User: The target is the GST N-terminal domain-containing protein from Grimontia sp. AD028.

Target sequence: MNKIFKNAGLMPSKTIHTKKGRSMPELNAHNLYHKNYCPFCLKVRAALKMMNLDVALVDVGADREAYQELVTEGGRGMVPCLRIEHDDGTVEWMYESDDIIEYFEENFAK

Starting binder: DIIEILRILREMLQQASDEEDREALIEIVRMLIEYLRSQEDFSEEARQLLIQILRLVESILERGSGYISFD

A model of the two together, with the target as the first chain:
């Protein structure tokens, strides 16, 4: 749940920022919520393959608890959606396939 | 796994009737062609799947409508 807030305690606001304003979560802190027969989900999976990134998949069509988490914590039952657990314990939910692809391109690509 | 992605893509192309879905799938085909061209070695299964996928795309593009079926 959202028990840890942004900027809380781990990263004082007055310290010198990294280039992204907070440390980048490790690749294993990411989960792609998806369904198999979803064109936009497949687009993200193909892009990740092109970038040689192995991101854990969560199949919301087969995992009812994962679907409920997506709706409750993410706010919408739509896929693809990227769940990002930041080092400070906050969880970010990023919707939209093109945004997800751009995120990985900018921060992990190549 | 690239094989799983290719199998799903082939199946979706075979069943796509909506132009928006077909356009999205064809974009994925372009991405995967670029990826596979960059690979020095990929399996015979991946090659055969790609050939089948390209035949499906060719049929879609030649007709320009959702009238195309491979069965």
């Amino acid at each position: 749940m959202n028990k840890i807030f942004k900027n809380a305690g781990l990263m004082p606001s007055k310290t010198i920022h990294t280039k992204k304003g907070r440390s980048m979560p490790e690749l294993n802190a990411h989960n792609l919520y998806h369904k198999n027969y979803c064109p936009f989900c497949l687009k993200v999976r193909a892009a990740l393959k092109m970038m040689n990134l192995d991101v854990a998949l969560v199949d919301v069509g087969a995992d009812r608890e994962a679907y409920q988490e997506l709706v409750t914590e993410g706010g919408r039952g739509m896929v693809p959606c990227l769940r990002i657990e930041h080092d400070d314990g906050t969880v970010e939910w990023m919707y939209e396939s093109d945004d997800i692809i751009e995120y990985f391109e900018e921060n992990f690509a190549k | 796994d690239i094989i799983e992605i290719l199998r799903i893509l082939r199946e979706m192309l075979q069943q796509a009737s909506d132009e928006e879905d077909r356009e999205a799938l064809i974009e994925i085909v372009r991405m995967l062609i670029e990826y596979l061209r960059s690979q020095e070695d990929f399996s015979e299964e991946a090659r055969q799947l790609l050939i089948q996928i390209l035949r499906l795309v060719e049929s879609i593009l030649e007709r320009g409508s959702g009238y195309i079926s491979f069965d």

Reply: Every structure and effect on binding here is predicted by a model, not measured.

User: Binder residues D21 and A24, in helix 2, only graze the target's P39. What do D21H and A24T do?

Reply: They bring a large predicted gain and become the running best. Both new side chains rest against P39, and T24 also reaches target F40. Covering this nonpolar patch probably helps, though either edit could be responsible.

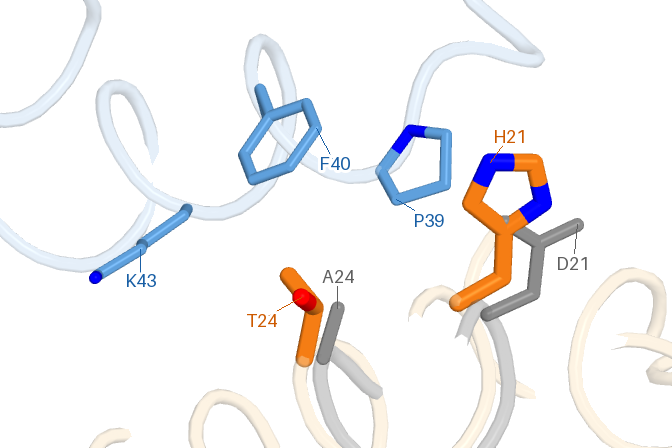
D21H and A24T beside target P39, F40 and K43, with old side chains gray, new ones orange and target residues blue. In every panel, a dashed line is a polar contact in that particular model; the text goes by what most predictions agree on, which may be fewer bonds.

User: What about V57A in helix 3 and Y67H in a loop? Neither position keeps contact with the target.

Reply: The predicted loss is large. Binder M12 gains target L42, but binder I5, L32 and E34 lose L42, A46 and M50, respectively. The edits may disturb the fold that supports the interface.

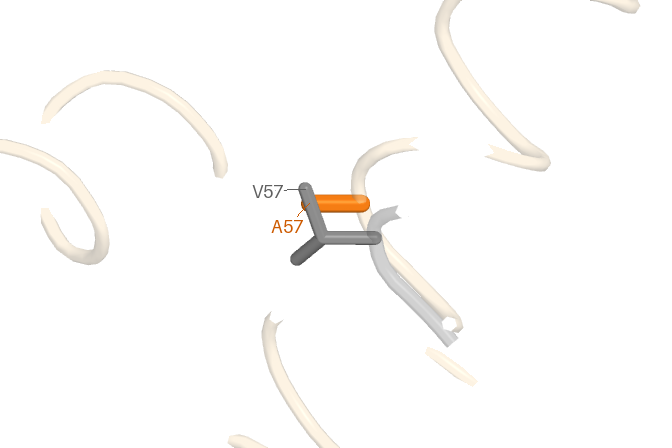
V57A, with no target residue close enough to show.

User: In helix 2, H21 touches target P39, and Y35 lies against target K49 and M50. How do H21M and Y35T fare?

Reply: They underperform the running best by far in silico. M21 keeps P39, while T35 holds M50 but loses K49. Binder I28 picks up P39, and M31 picks up target K43. Threonine may be too short to replace the tyrosine ring.

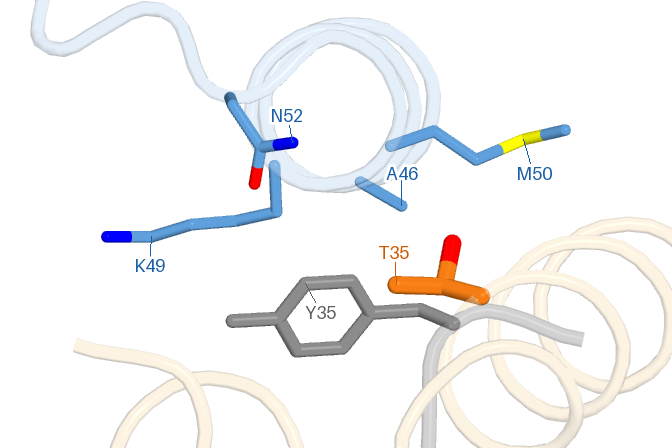
Y35T with target A46, K49, M50 and N52.

User: And I8L, E27Q and R30F? I8, in helix 1, contacts target N36, Y37 and L42. In helix 2, E27 lies against target K43 and forms a salt bridge with it, while R30 has no lasting contact.

Reply: This variant outperforms in silico and becomes the running best. L8 keeps the same partners, Q27 hydrogen-bonds to K43, and F30 stays off the target. Binder M12, E20 and L25 gain target L42, F40 and P39, respectively. Leucine may let the helices settle more snugly, but no edit is isolated.

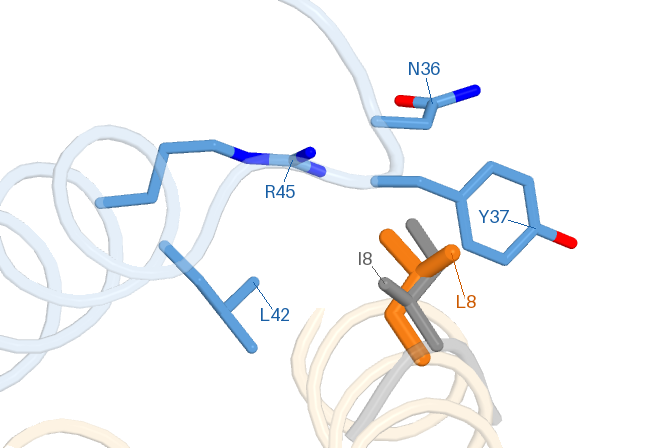
I8L among target N36, Y37, L42 and R45.

User: What happens with E4S and L8R? In helix 1, E4 forms a salt bridge with target R45, and L8 meets target N36, Y37 and L42.

Reply: A large predicted loss follows, and the binder cannot be placed reliably. Removing an acid and adding a positive charge near R45 may be unfavorable, as may giving up leucine's nonpolar packing.

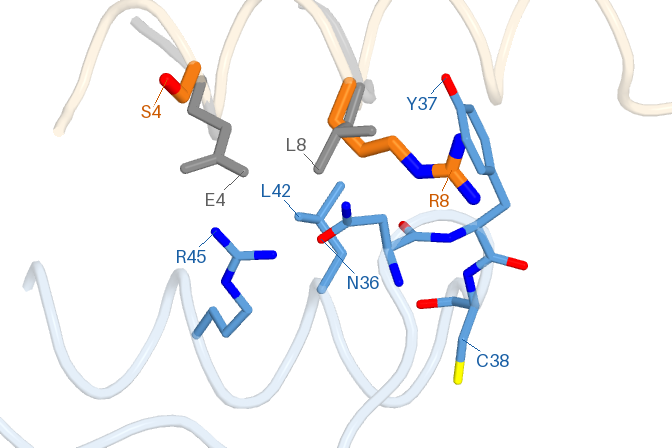
E4S and L8R overlaid on the earlier pose, near target N36, Y37, L42 and R45.

User: Binder loop residues A16 and E40 make no consistent target contact. What comes of A16V and E40P?

Reply: They give a predicted gain and join the running best. Neither new residue engages the target, so contacts don't explain it. Proline might stiffen its loop.

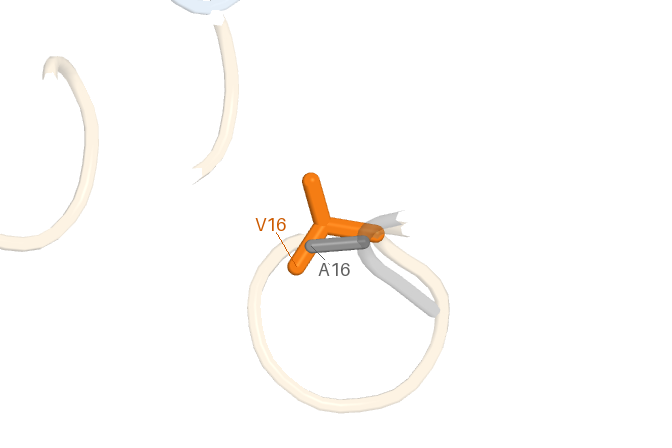
A16V, with no target residue near enough to draw.

User: How about L25I and I28E in helix 2? L25 touches target P39, and I28 sits against target L42 and K43.

Reply: The pair underperforms heavily in silico, with no dependable pose. Although glutamate could pair with lysine, burying its charge beside L42 is probably costly. L25I may also contribute.

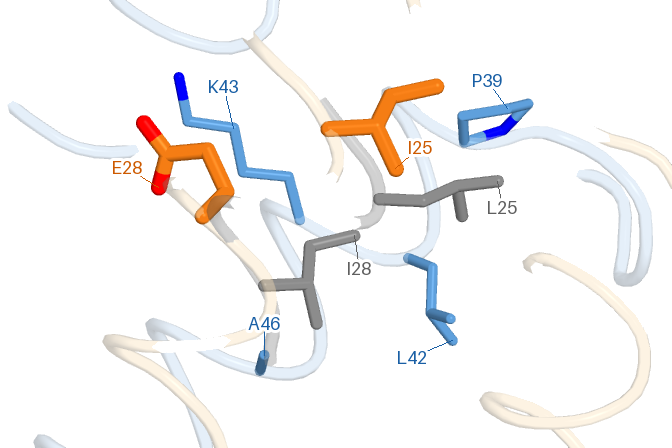
L25I and I28E overlaid on the earlier pose, with target P39, L42, K43 and A46.

User: In helix 1, E4 pairs with target R45, and M12 spans target Y37, C38, P39 and L42. What do E4R and M12I do?

Reply: They cause a large predicted loss and leave the binder's placement uncertain. Arginine may repel R45, and branched isoleucine may lack methionine's flexible reach.

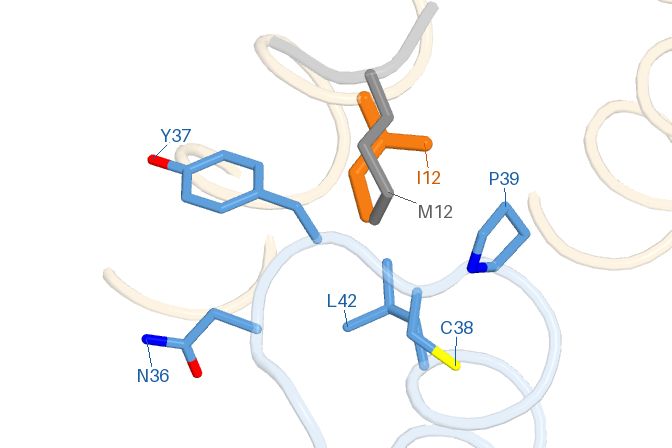
M12I overlaid on the earlier pose, beside target Y37, C38, P39 and L42.

User: What about D1A, I2L and L25Y? At the binder's N-terminus, D1 brushes target K49 and I2 rests on it, while L25 contacts target P39.

Reply: The result is a predicted loss. A1 has no stable contact, L2 only skims K49, and Y25 keeps P39. Binder M12 loses target L42, and binder E20 loses target F40, perhaps because the bulky tyrosine nudges its neighbors away.

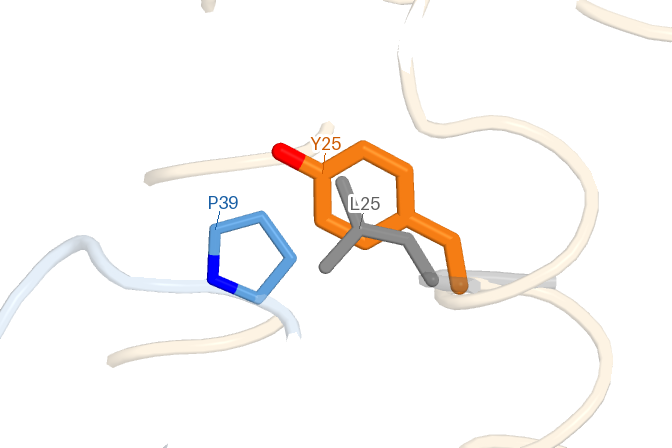
L25Y next to target P39.

User: And L8I with M31Y? L8 touches target N36, Y37 and L42, while M31, in helix 2, covers target A46, A47 and M50.

Reply: In silico, this variant underperforms by a wide margin. Both positions keep their partners, and Y31 adds target K43, but binder Q27 loses its hydrogen bond there. Binder I5 replaces I2 on target K49, and binder E34 gains M50. A rigid ring may fit over the alanines less well than methionine, despite the added contact.

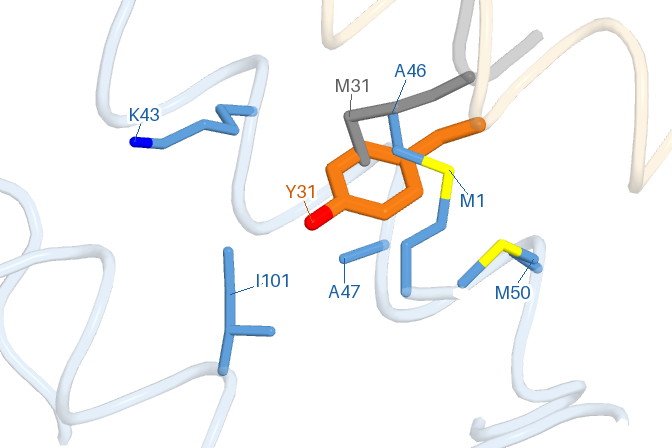
M31Y with target K43, A46, A47 and M50.

User: Binder I2 leans on target K49, and I28 on target L42 and K43. How do I2R and I28L turn out?

Reply: The predicted loss is large, and no trustworthy pose emerges. Arginine may be repelled by K49, or position 28 may need isoleucine's particular shape.

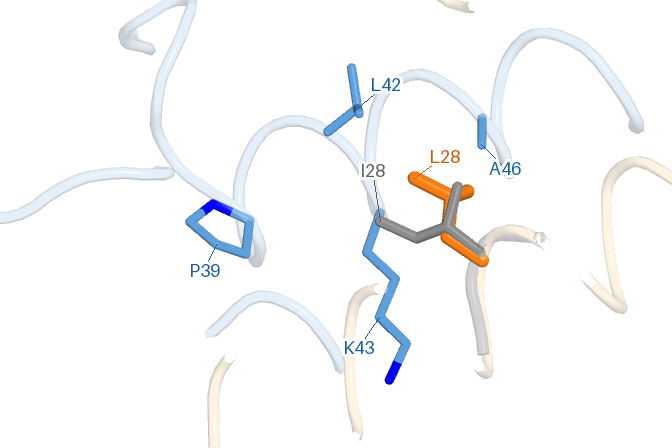
I28L overlaid on the earlier pose, near target P39, L42, K43 and A46.

User: What of I2L, I5L and L8I in helix 1? On the target, I2 touches K49, I5 touches L42 and R45, and L8 touches N36, Y37 and L42.

Reply: Together they underperform in silico. L2 hardly reaches K49, L5 loses R45, and I8 keeps its partners. Binder M12 loses L42, while binder E34 gains target M50. These swaps preserve size and nonpolar character, so branching seems to matter.

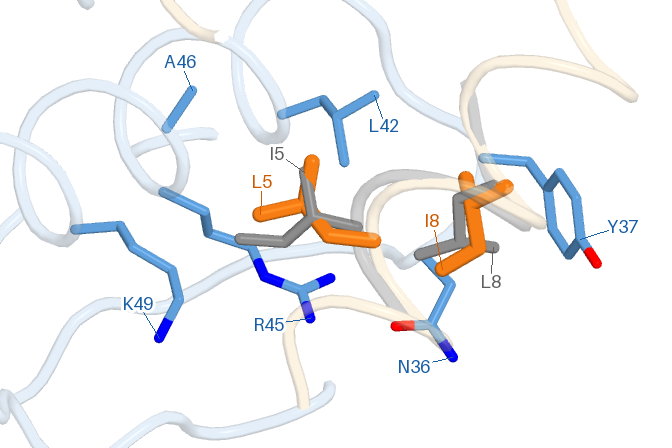
I5L and L8I with target N36, Y37, L42, R45 and K49.

User: What do I2R, E11N and L32V do? I2 contacts target K49, E11 in helix 1 lies against target Y37 and hydrogen-bonds to it, and L32 in helix 2 meets target A46.

Reply: They produce a large predicted loss, with the binder's position unresolved. The shorter N11 and V32 may fall short of their partners, and R2 again puts a positive charge near K49.

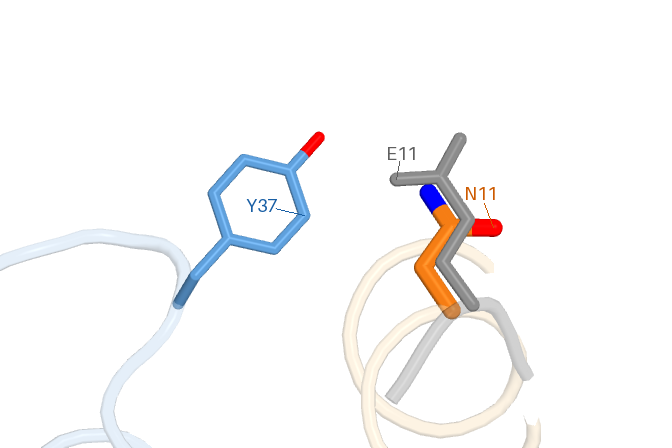
E11N overlaid on the earlier pose, beside target Y37.

User: And E4I with L8T? E4 has the salt bridge to target R45, and L8 nestles against target N36, Y37 and L42.

Reply: This variant greatly underperforms in silico. The pose shifts, and neither new residue holds on to the target. Binder I5 comes off L42 and R45, and binder E11 stops packing against Y37. The two replaced residues probably help anchor helix 1.

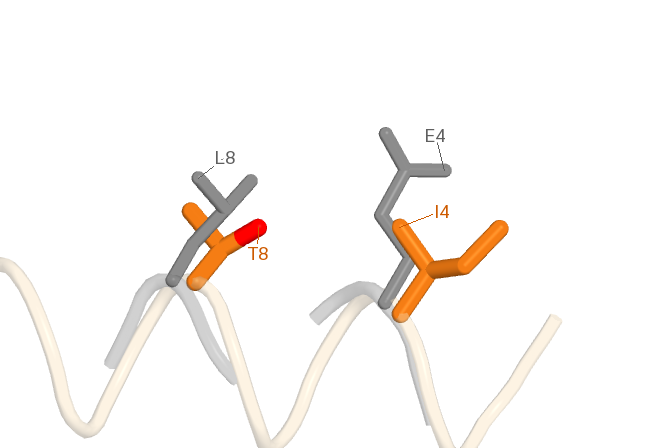
E4I and L8T with the old binder overlaid on the new pose, and no target residue close enough to show.

User: Binder E11 hydrogen-bonds to target Y37 and packs beside it, and I28 contacts target L42 and K43. What about E11Q and I28M?

Reply: It is a large predicted loss, without a reliable pose. Neutral glutamine may accept tyrosine's hydrogen bond less well, and methionine may fit poorly in isoleucine's place.

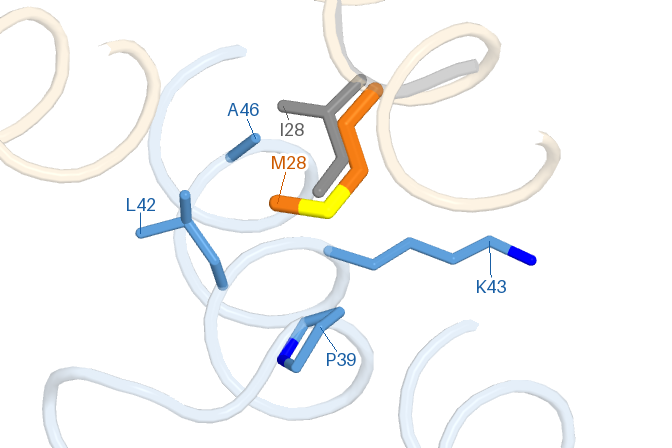
I28M overlaid on the earlier pose, with target P39, L42, K43 and A46.

User: How do L9W and H21I fare? L9, in helix 1, touches target L42, and H21 touches target P39.

Reply: They underperform severely in silico, and the modelled arrangement is uncertain. Tryptophan may be too bulky beside L42, though losing histidine could also matter.

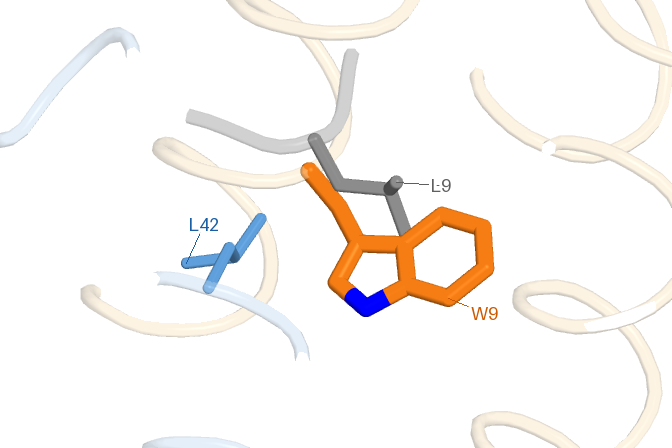
L9W overlaid on the earlier pose, next to target L42.

User: What happens with M12Q, Q27Y and I28Y? On the target, M12 covers Y37, C38, P39 and L42, Q27 hydrogen-bonds to K43, and I28 meets L42 and K43.

Reply: A large predicted loss results, with no convincing placement. Glutamine puts a polar group on a mostly nonpolar patch, and the adjacent tyrosines may crowd K43.

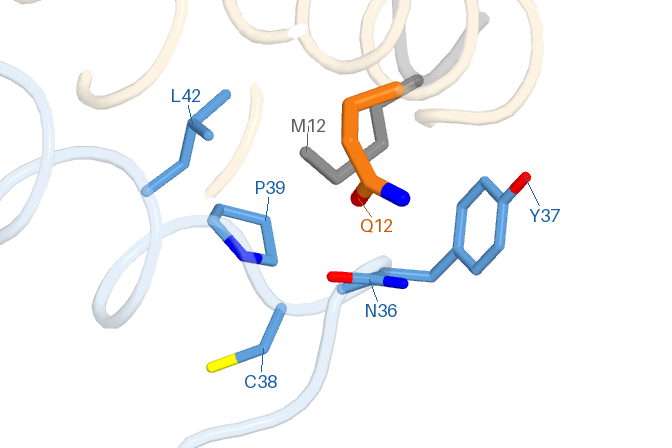
M12Q overlaid on the earlier pose, among target Y37, C38, P39 and L42.

User: Which design is best overall?

Reply: The one carrying I8L, A16V, D21H, A24T, E27Q, R30F and E40P. It far outperforms the starting binder in silico, and its interface is predicted with confidence.

Final binder: DIIEILRLLREMLQQVSDEEHRETLIQIVFMLIEYLRSQPDFSEEARQLLIQILRLVESILERGSGYISFD

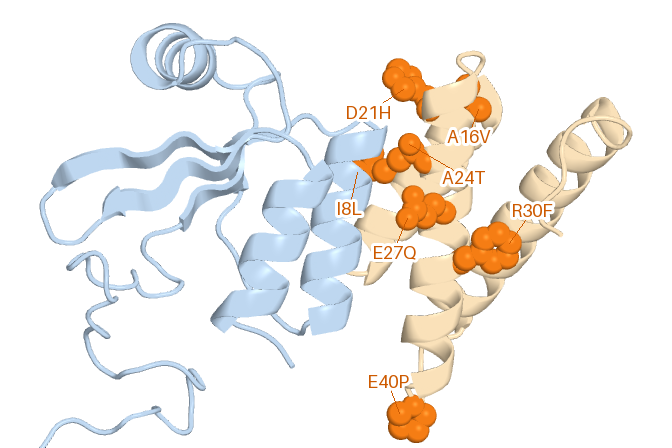
The final complex, with the target pale blue, the binder pale orange and side chains that differ from the start as orange spheres.

User: What does this target want from a binder?

Reply: The predictions favor two helices laying closely fitted nonpolar side chains over the target from Y37 to M50. Binder I5, L8, L9, M12 and I28 surround target L42. Binder H21, T24 and L25 cover target P39, with E20 and T24 against target F40. Binder M31, L32 and Y35 cover the patch formed by target A46, A47, K49 and M50, with binder I2 also on K49.

Around this core, the favored polar partners are an acid at binder position 4 for target R45, glutamate at 11 for target Y37, and a hydrogen-bonding side chain such as glutamine at 27 for target K43.

The predictions argue against arginine at binder positions 2, 4 and 8, polar residues at 8, 12 and 28, large rings at 9, 25, 28 and 31, and shorter side chains at 11, 32 and 35. Every variant replacing I28 shows a large predicted loss, and even conservative swaps or edits away from the interface can be costly. Because the edits always come in groups, these preferences for single positions remain inferences.